Student: The target is a bacteriophage CI repressor N-terminal domain-containing protein from Desulfovibrio.

Target sequence: MDNQNFDEQMGRIKLITGKRTQVELADLLGVKQSSISDAKRRGSIPANWLIVLMRLNCANPEWILTGNGPLFVSFSPIRPLYKTEDEEADYKAKEKVLRQLPTRMLAEELVRRISIS

Starting binder: DSIIEAAMRNFERRHGVRILSMRDARQSGDRIRAVVDVEMRGRRYRFRSVIRVEDGTASMNIYALNDPRPLNQ

The predicted pose of the binder on its target:
């Protein structure tokens, strides 16, 4: 069962950020305290919070939402075994591009892939 | 030894975490799994750690203890 309980999700946010109060969390997220209260009433984590937390703390949205998976996102590419110099050059070019991408762009790609209900 | 230590130091630096202890380390294939105590944001926690070792590089991450989801997507 994927646990979507808002209190547990907020607990994971507080764990990875070290913030203990709604005021502190609102300051970190760049939102009004009323936005925290609204999310609590709705029982859902806004998607823009996940983007900010990924950018600031490398927090894995899947872990925040479900408690499963690693706590932090990783963008290290898997290095394949390559048999030719052409394959090696292609792999290294792709790895270089991935390492040059700003965290914001990678976070935007991850949010695009995640369904928000 | 040296790439594993580097992975641990890089993990600490990248995420603002201090590894206080690592125990029960066991290697299976390209992964080293252990239990770690960490200090993070001024508090102490216990997690499962996984260090992947591949082609002369290594990376580390941590996972919730006592609730692995083999089917969690």
């Amino acid at each position: 069962m994927d646990n979507q309980n808002f209190d547990e999700q907020m607990g994971r946010i507080k764990l990875i950020t070290g913030k203990r109060t709604q005021v502190e969390l609102a300051d970190l997220l760049g939102v009004k305290q009323s936005s925290i209260s609204d999310a609590k009433r709705r029982g859902s984590i806004p998607a823009n919070w996940l983007i900010v937390l990924m950018r600031l703390n490398c927090a894995n949205p899947e872990w925040i939402l479900t408690g499963n998976g690693p706590l932090f996102v990783s963008f290290s590419p898997i290095r394949p075994l390559y048999k030719t110099e052409d394959e090696e050059a292609d792999y290294k070019a792709k790895e270089k591009v991935l390492r040059q991408l700003p965290t914001r762009m990678l976070a935007e790609e991850l949010v695009r892939r995640i369904s928000i209900s | 030894d040296s790439i594993i230590e580097a992975a641990m130091r890089n993990f600490e630096r990248r995420h603002g975490v201090r590894i206080l202890s690592m125990r029960d380390a066991r290697q299976s294939g390209d992964r080293i799994r252990a239990v770690v105590d960490v200090e993070m944001r001024g508090r102490r926690y216990r997690f499962r750690s996984v260090i992947r070792v591949e082609d002369g590089t290594a990376s580390m991450n941590i996972y919730a203890l006592n609730d692995p989801r083999p089917l969690n997507q």

Tutor: All structures and binding effects here come from computation rather than measurement.

Student: What does the binder mutation R41E do?

Tutor: It ranks far worse. The binder's loop residue R41 hydrogen-bonds to the backbone of target I16 and lies against T17 and G18. Glutamate keeps only the G18 contact, and the pose shifts. It is shorter and cannot donate that hydrogen bond, which probably explains the loss.

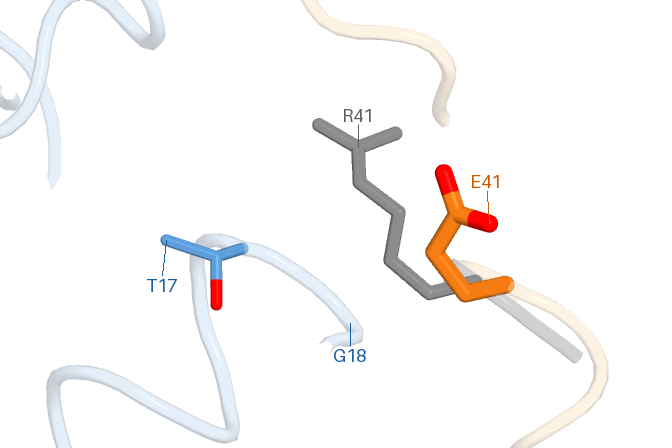
R41E near target T17 and G18, with the old side chain gray, the new one orange and target residues blue. These views use one predicted model apiece and draw its polar contacts as dashes; a bond that most other predictions lack is treated as absent in the text.

Student: And E54K?

Tutor: It comes out ahead in the prediction and becomes the parent sequence. Neither residue at this strand position touches the target steadily, so any benefit is probably indirect. Elsewhere, binder D67 gains contact with target N68 and a hydrogen bond to the G69 backbone.

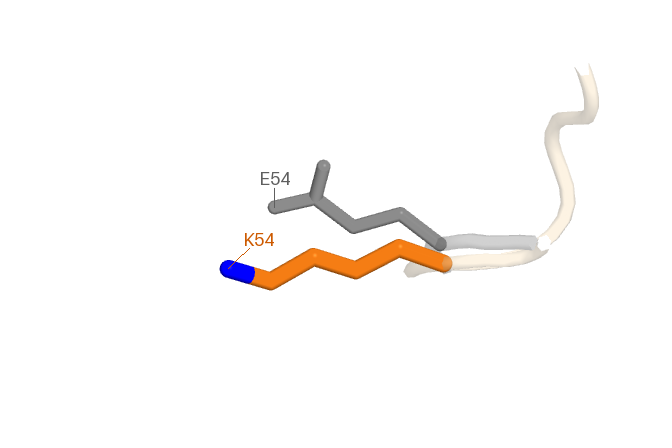
E54K, with no target residue close enough to draw.

Student: What about H15F/K54E/A58P/I62L?

Tutor: That is inferior by the score. Binder position 15 loses target F75, position 62 loses F72, and the pose shifts. Proline has no amide hydrogen, which may explain why binder A58's backbone bond to target I78 disappears. The trial also undoes E54K, so no single mutation can take the blame.

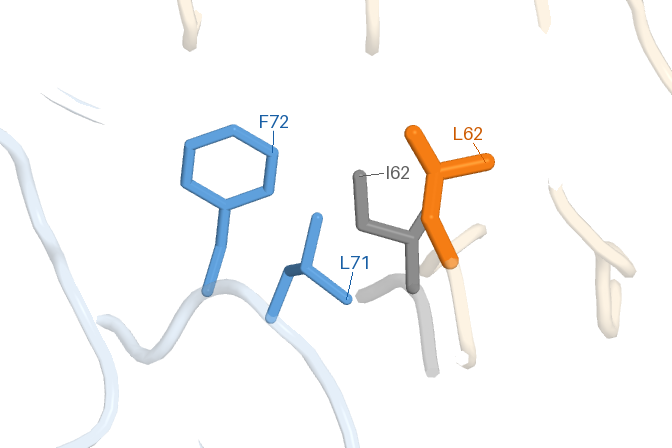
I62L beside target L71 and F72.

Student: How does R9Q fare?

Tutor: It ranks worse. R9, on the binder's first helix, only grazes target I114, and glutamine makes no steady contact. So small a difference hardly explains the result.

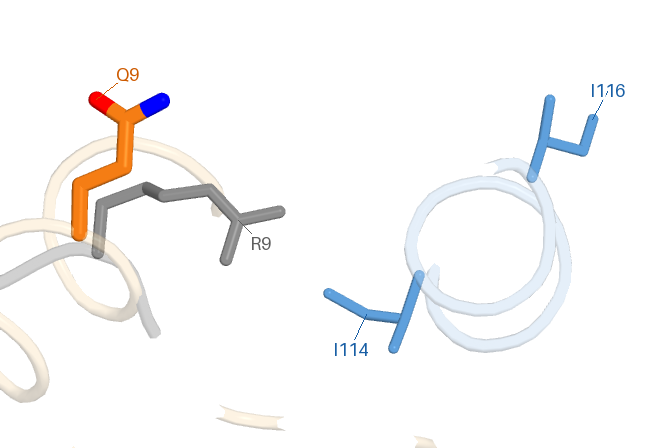
R9Q near target I114 and I116.

Student: What happens with I19K/I32V/G56L/R69Q?

Tutor: The binder is much less likely to bind, by the model. Its R69 loses a salt bridge to target E62, and its G56 loses a backbone hydrogen bond to target E95. In the shifted pose, binder V32 meets target A107, L110 and V111, but binder F11 leaves target F72. The new contacts apparently do not compensate.

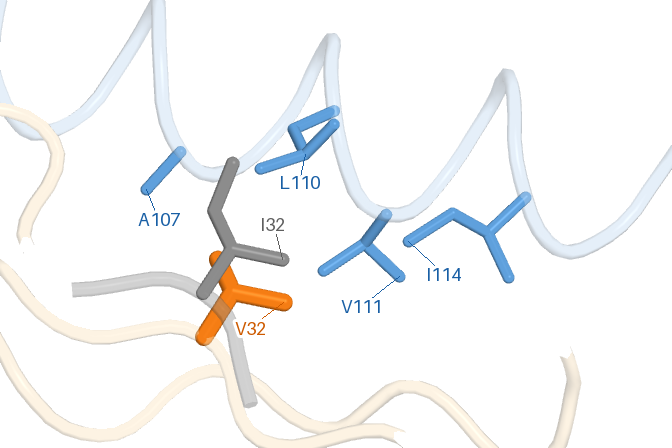
I32V with target A107, L110, V111 and I114.

Student: And D55E?

Tutor: It comes out behind in the prediction. Binder loop residue D55 brushes target R79 and E95, while glutamate brushes only E95. Binder D67 also loses target N68 and G69, so the cost may be indirect.

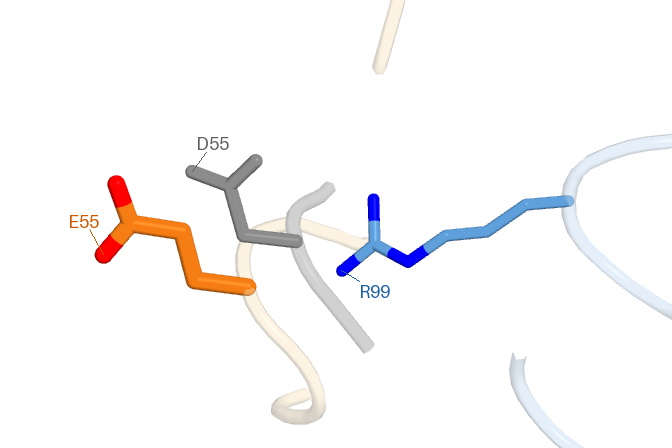
D55E near target R99.

Student: What does I62L do alone?

Tutor: It ranks about the same, so the parent sequence stays. Leucine preserves this binder strand's backbone hydrogen bond and packing with target L71. It gives up target F72, while binder F47 gains target L15. This mutation alone seems not to account for the earlier combination's decline.

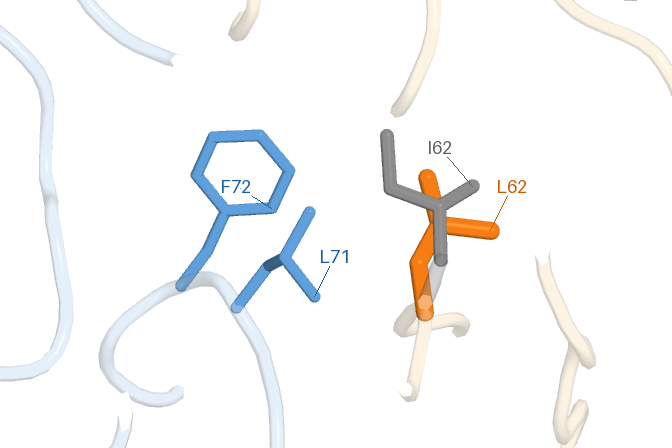
I62L on its own, beside target L71 and F72.

Student: How about E12D/H15A/Y45F/A58P?

Tutor: That is far inferior by the score, and the binder cannot be placed with confidence. In the parent sequence, H15 rests on target C58, F72 and F75, Y45 on target L15, and A58 bonds to the backbone of target I78. Losing the histidine ring and adding proline could both hurt, but their effects cannot be separated.

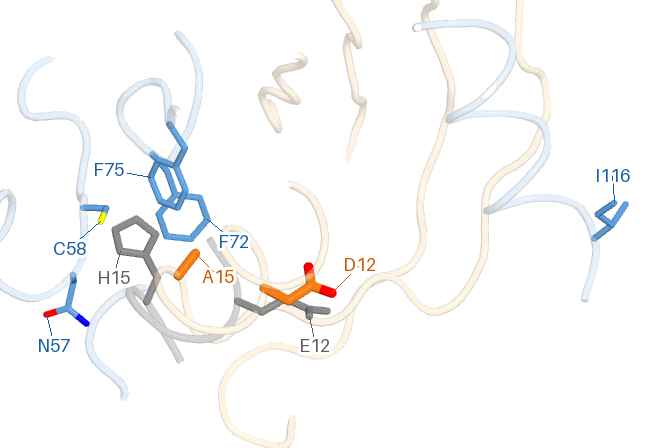
H15A and E12D with target N57, C58, F72, F75 and I116.

Student: What does M8A do?

Tutor: It ranks worse. Alanine on the binder's helix still touches target I114, though it offers less hydrophobic surface than methionine. New contacts form with target R113 and L110, while binder D67 loses target N68 and G69. Which change matters is unclear.

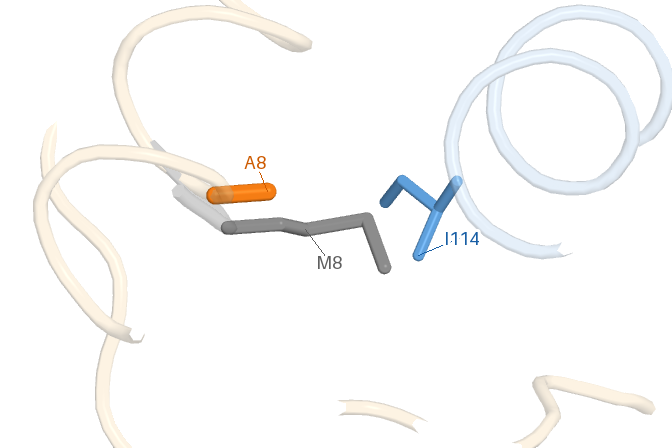
M8A beside target I114.

Student: And R14E/H15F/M40L/L65P?

Tutor: This binder is more likely to bind, by the model, and becomes the parent sequence. On its helix, position 14 trades packing on target F75 for a hydrogen bond to S74. Binder F15 keeps target C58 and F72 and exchanges F75 for V73 and S74, a largely nonpolar patch that plausibly suits phenylalanine. Binder L40 touches the target only lightly, and P65 has no steady contact.

The pose shifts, bringing binder V17, F47 and A64 onto target F72, L15 and W63, respectively, while contacts with target P80, L110 and I114 go. The credit belongs to the group, especially since H15F also appears in a combination that ranks worse.

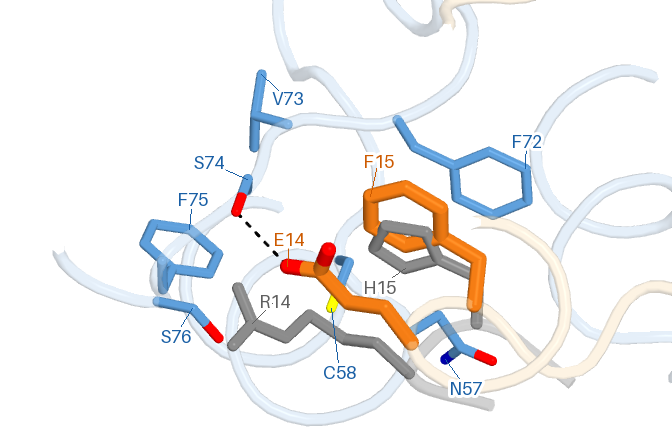
H15F and R14E with target N57, C58, F72, V73, S74, F75 and S76.

Student: What about M8I/F15P/V17I/S49A?

Tutor: It falls far behind in the prediction. Proline at binder position 15 loses all of phenylalanine's contacts, the pose shifts, and binder E14 loses its hydrogen bond to target S74. Proline also tends to disrupt helices, making it the likeliest culprit. Binder I17 still meets target F72, while positions 8 and 49 have no steady contact before or after.

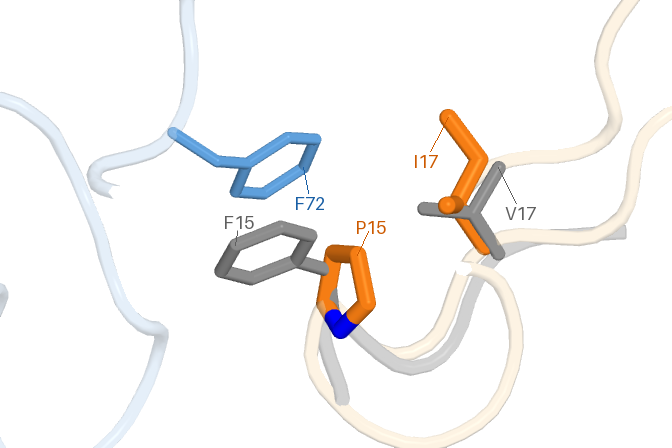
F15P and V17I near target F72.

Student: How does Y45V do?

Tutor: It ranks far worse, with no reliable placement on the target. Binder Y45 extends from a strand to rest on target L15. Valine is hydrophobic too, but is probably too short to replace the ring.

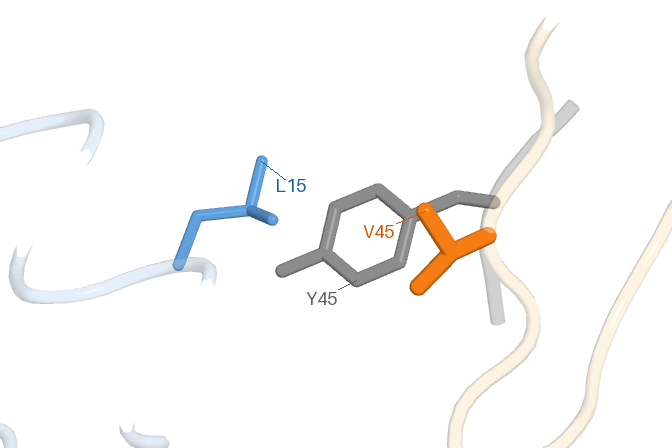
Y45V beside target L15.

Student: And P68A?

Tutor: It is level by the score and is not kept. The binder's loop proline sits against target L15, whereas alanine only skims it, and binder F47 loses L15 too. Those contacts appear dispensable.

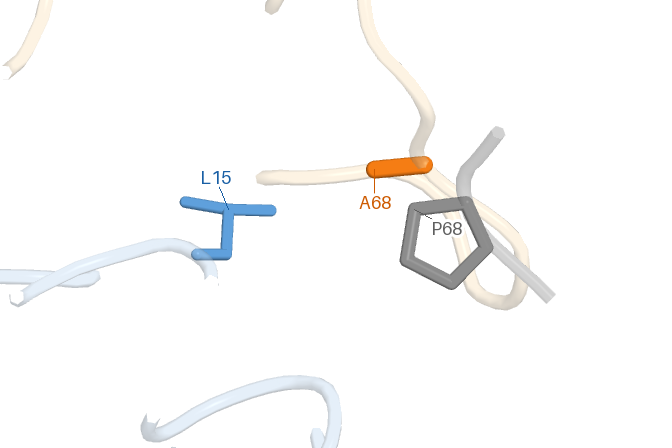
P68A near target L15.

Student: What does V17I do by itself?

Tutor: It comes out about even in the prediction, leaving the parent sequence unchanged. The larger residue in this binder loop touches target F72 more lightly, and binder F47 loses target L15. Extra bulk seems to buy nothing here.

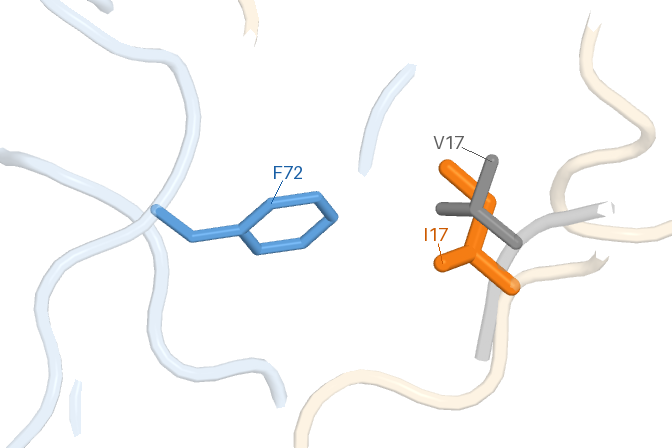
V17I beside target F72.

Student: How about R43P?

Tutor: It is about as likely to bind, by the model, and is not carried forward. Binder R43, on a strand, lies against target R20, pairing two positive charges. Proline removes both the packing and the expected repulsion, which may offset each other.

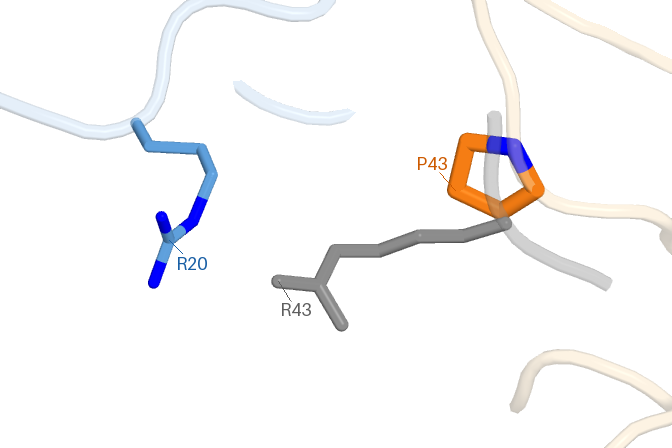
R43P near target R20.

Student: What happens with F11Y/Y45F/I62M/Y63F?

Tutor: It ranks worse. The binder's three swapped rings keep their target partners: F72 for position 11, L15 for 45, and G69 and P70 for 63. Methionine at 62 retains the backbone bond to target L71 but loses the packing on L71 and F72. That is a plausible cause, though this trial does not isolate it.

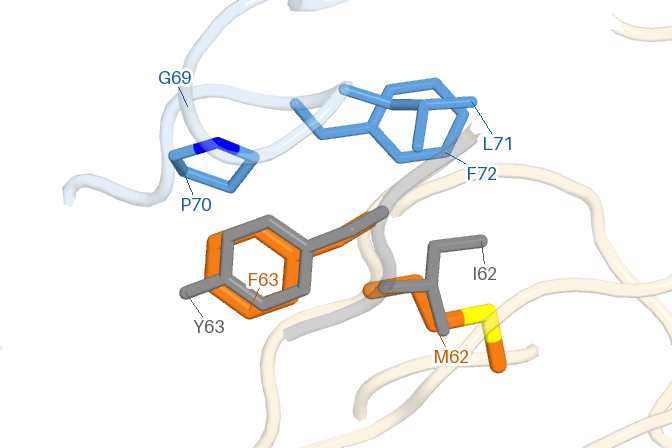
Y63F and I62M with target G69, P70, L71 and F72.

Student: And E14Y/R41S/R43D/N61Y?

Tutor: That is far inferior by the score. Binder Y14 touches target S74 and R79 but lacks the S74 hydrogen bond, and binder S41 loses the bond to target I16. Binder D43 gains a salt bridge with target R20, and Y61 still meets target P70. The lost hydrogen bonds may outweigh the new charge pair, in keeping with R41E.

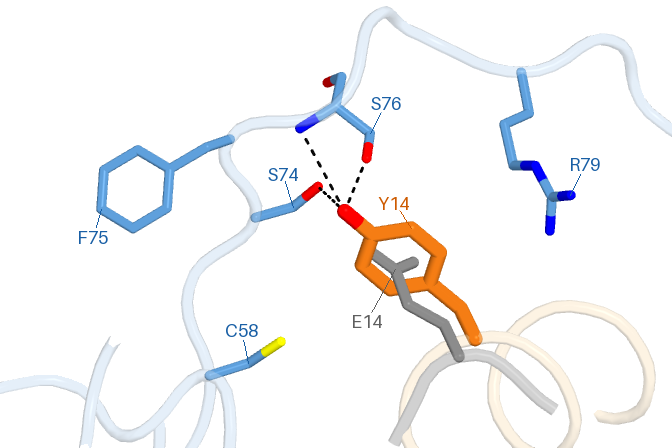
E14Y with target C58, S74, F75, S76 and R79.

Student: Which design is best overall?

Tutor: The one carrying E54K and R14E/H15F/M40L/L65P. It ranks better than the start, and its predicted interface is confident.

Final binder: DSIIEAAMRNFEREFGVRILSMRDARQSGDRIRAVVDVELRGRRYRFRSVIRVKDGTASMNIYAPNDPRPLNQ

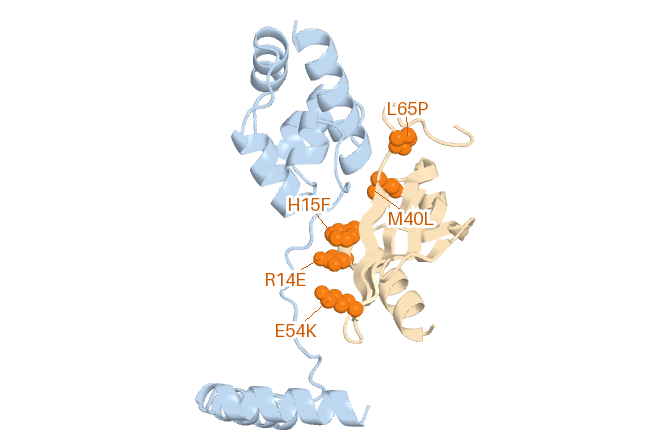
The final complex, with the target pale blue, the binder pale orange and side chains that differ from the start as orange spheres.

Student: What does this target want from a binder?

Tutor: The predictions favor hydrophobic cover for target L71 and F72, supplied by binder F11, F15, V17, F47 and I62. Position 62 also bonds to the L71 backbone and tolerates leucine, while binder N61 and Y63 lie along target P70. Target L15 appears to need a large ring at binder position 45, and the target's I16 backbone a long hydrogen-bond donor such as R41. Glutamate at binder 14 suits target S74, although its benefit is seen only in combination, and lysine is favored over glutamate at binder 54 despite no steady contact.

The predictions argue against glutamate at binder 41, valine at 45 and, less certainly, proline at 15 or 58. Binder positions 43 and 68 look more forgiving, and a new salt bridge with target R20 does not rescue a design that gives up the hydrogen bonds at 14 and 41.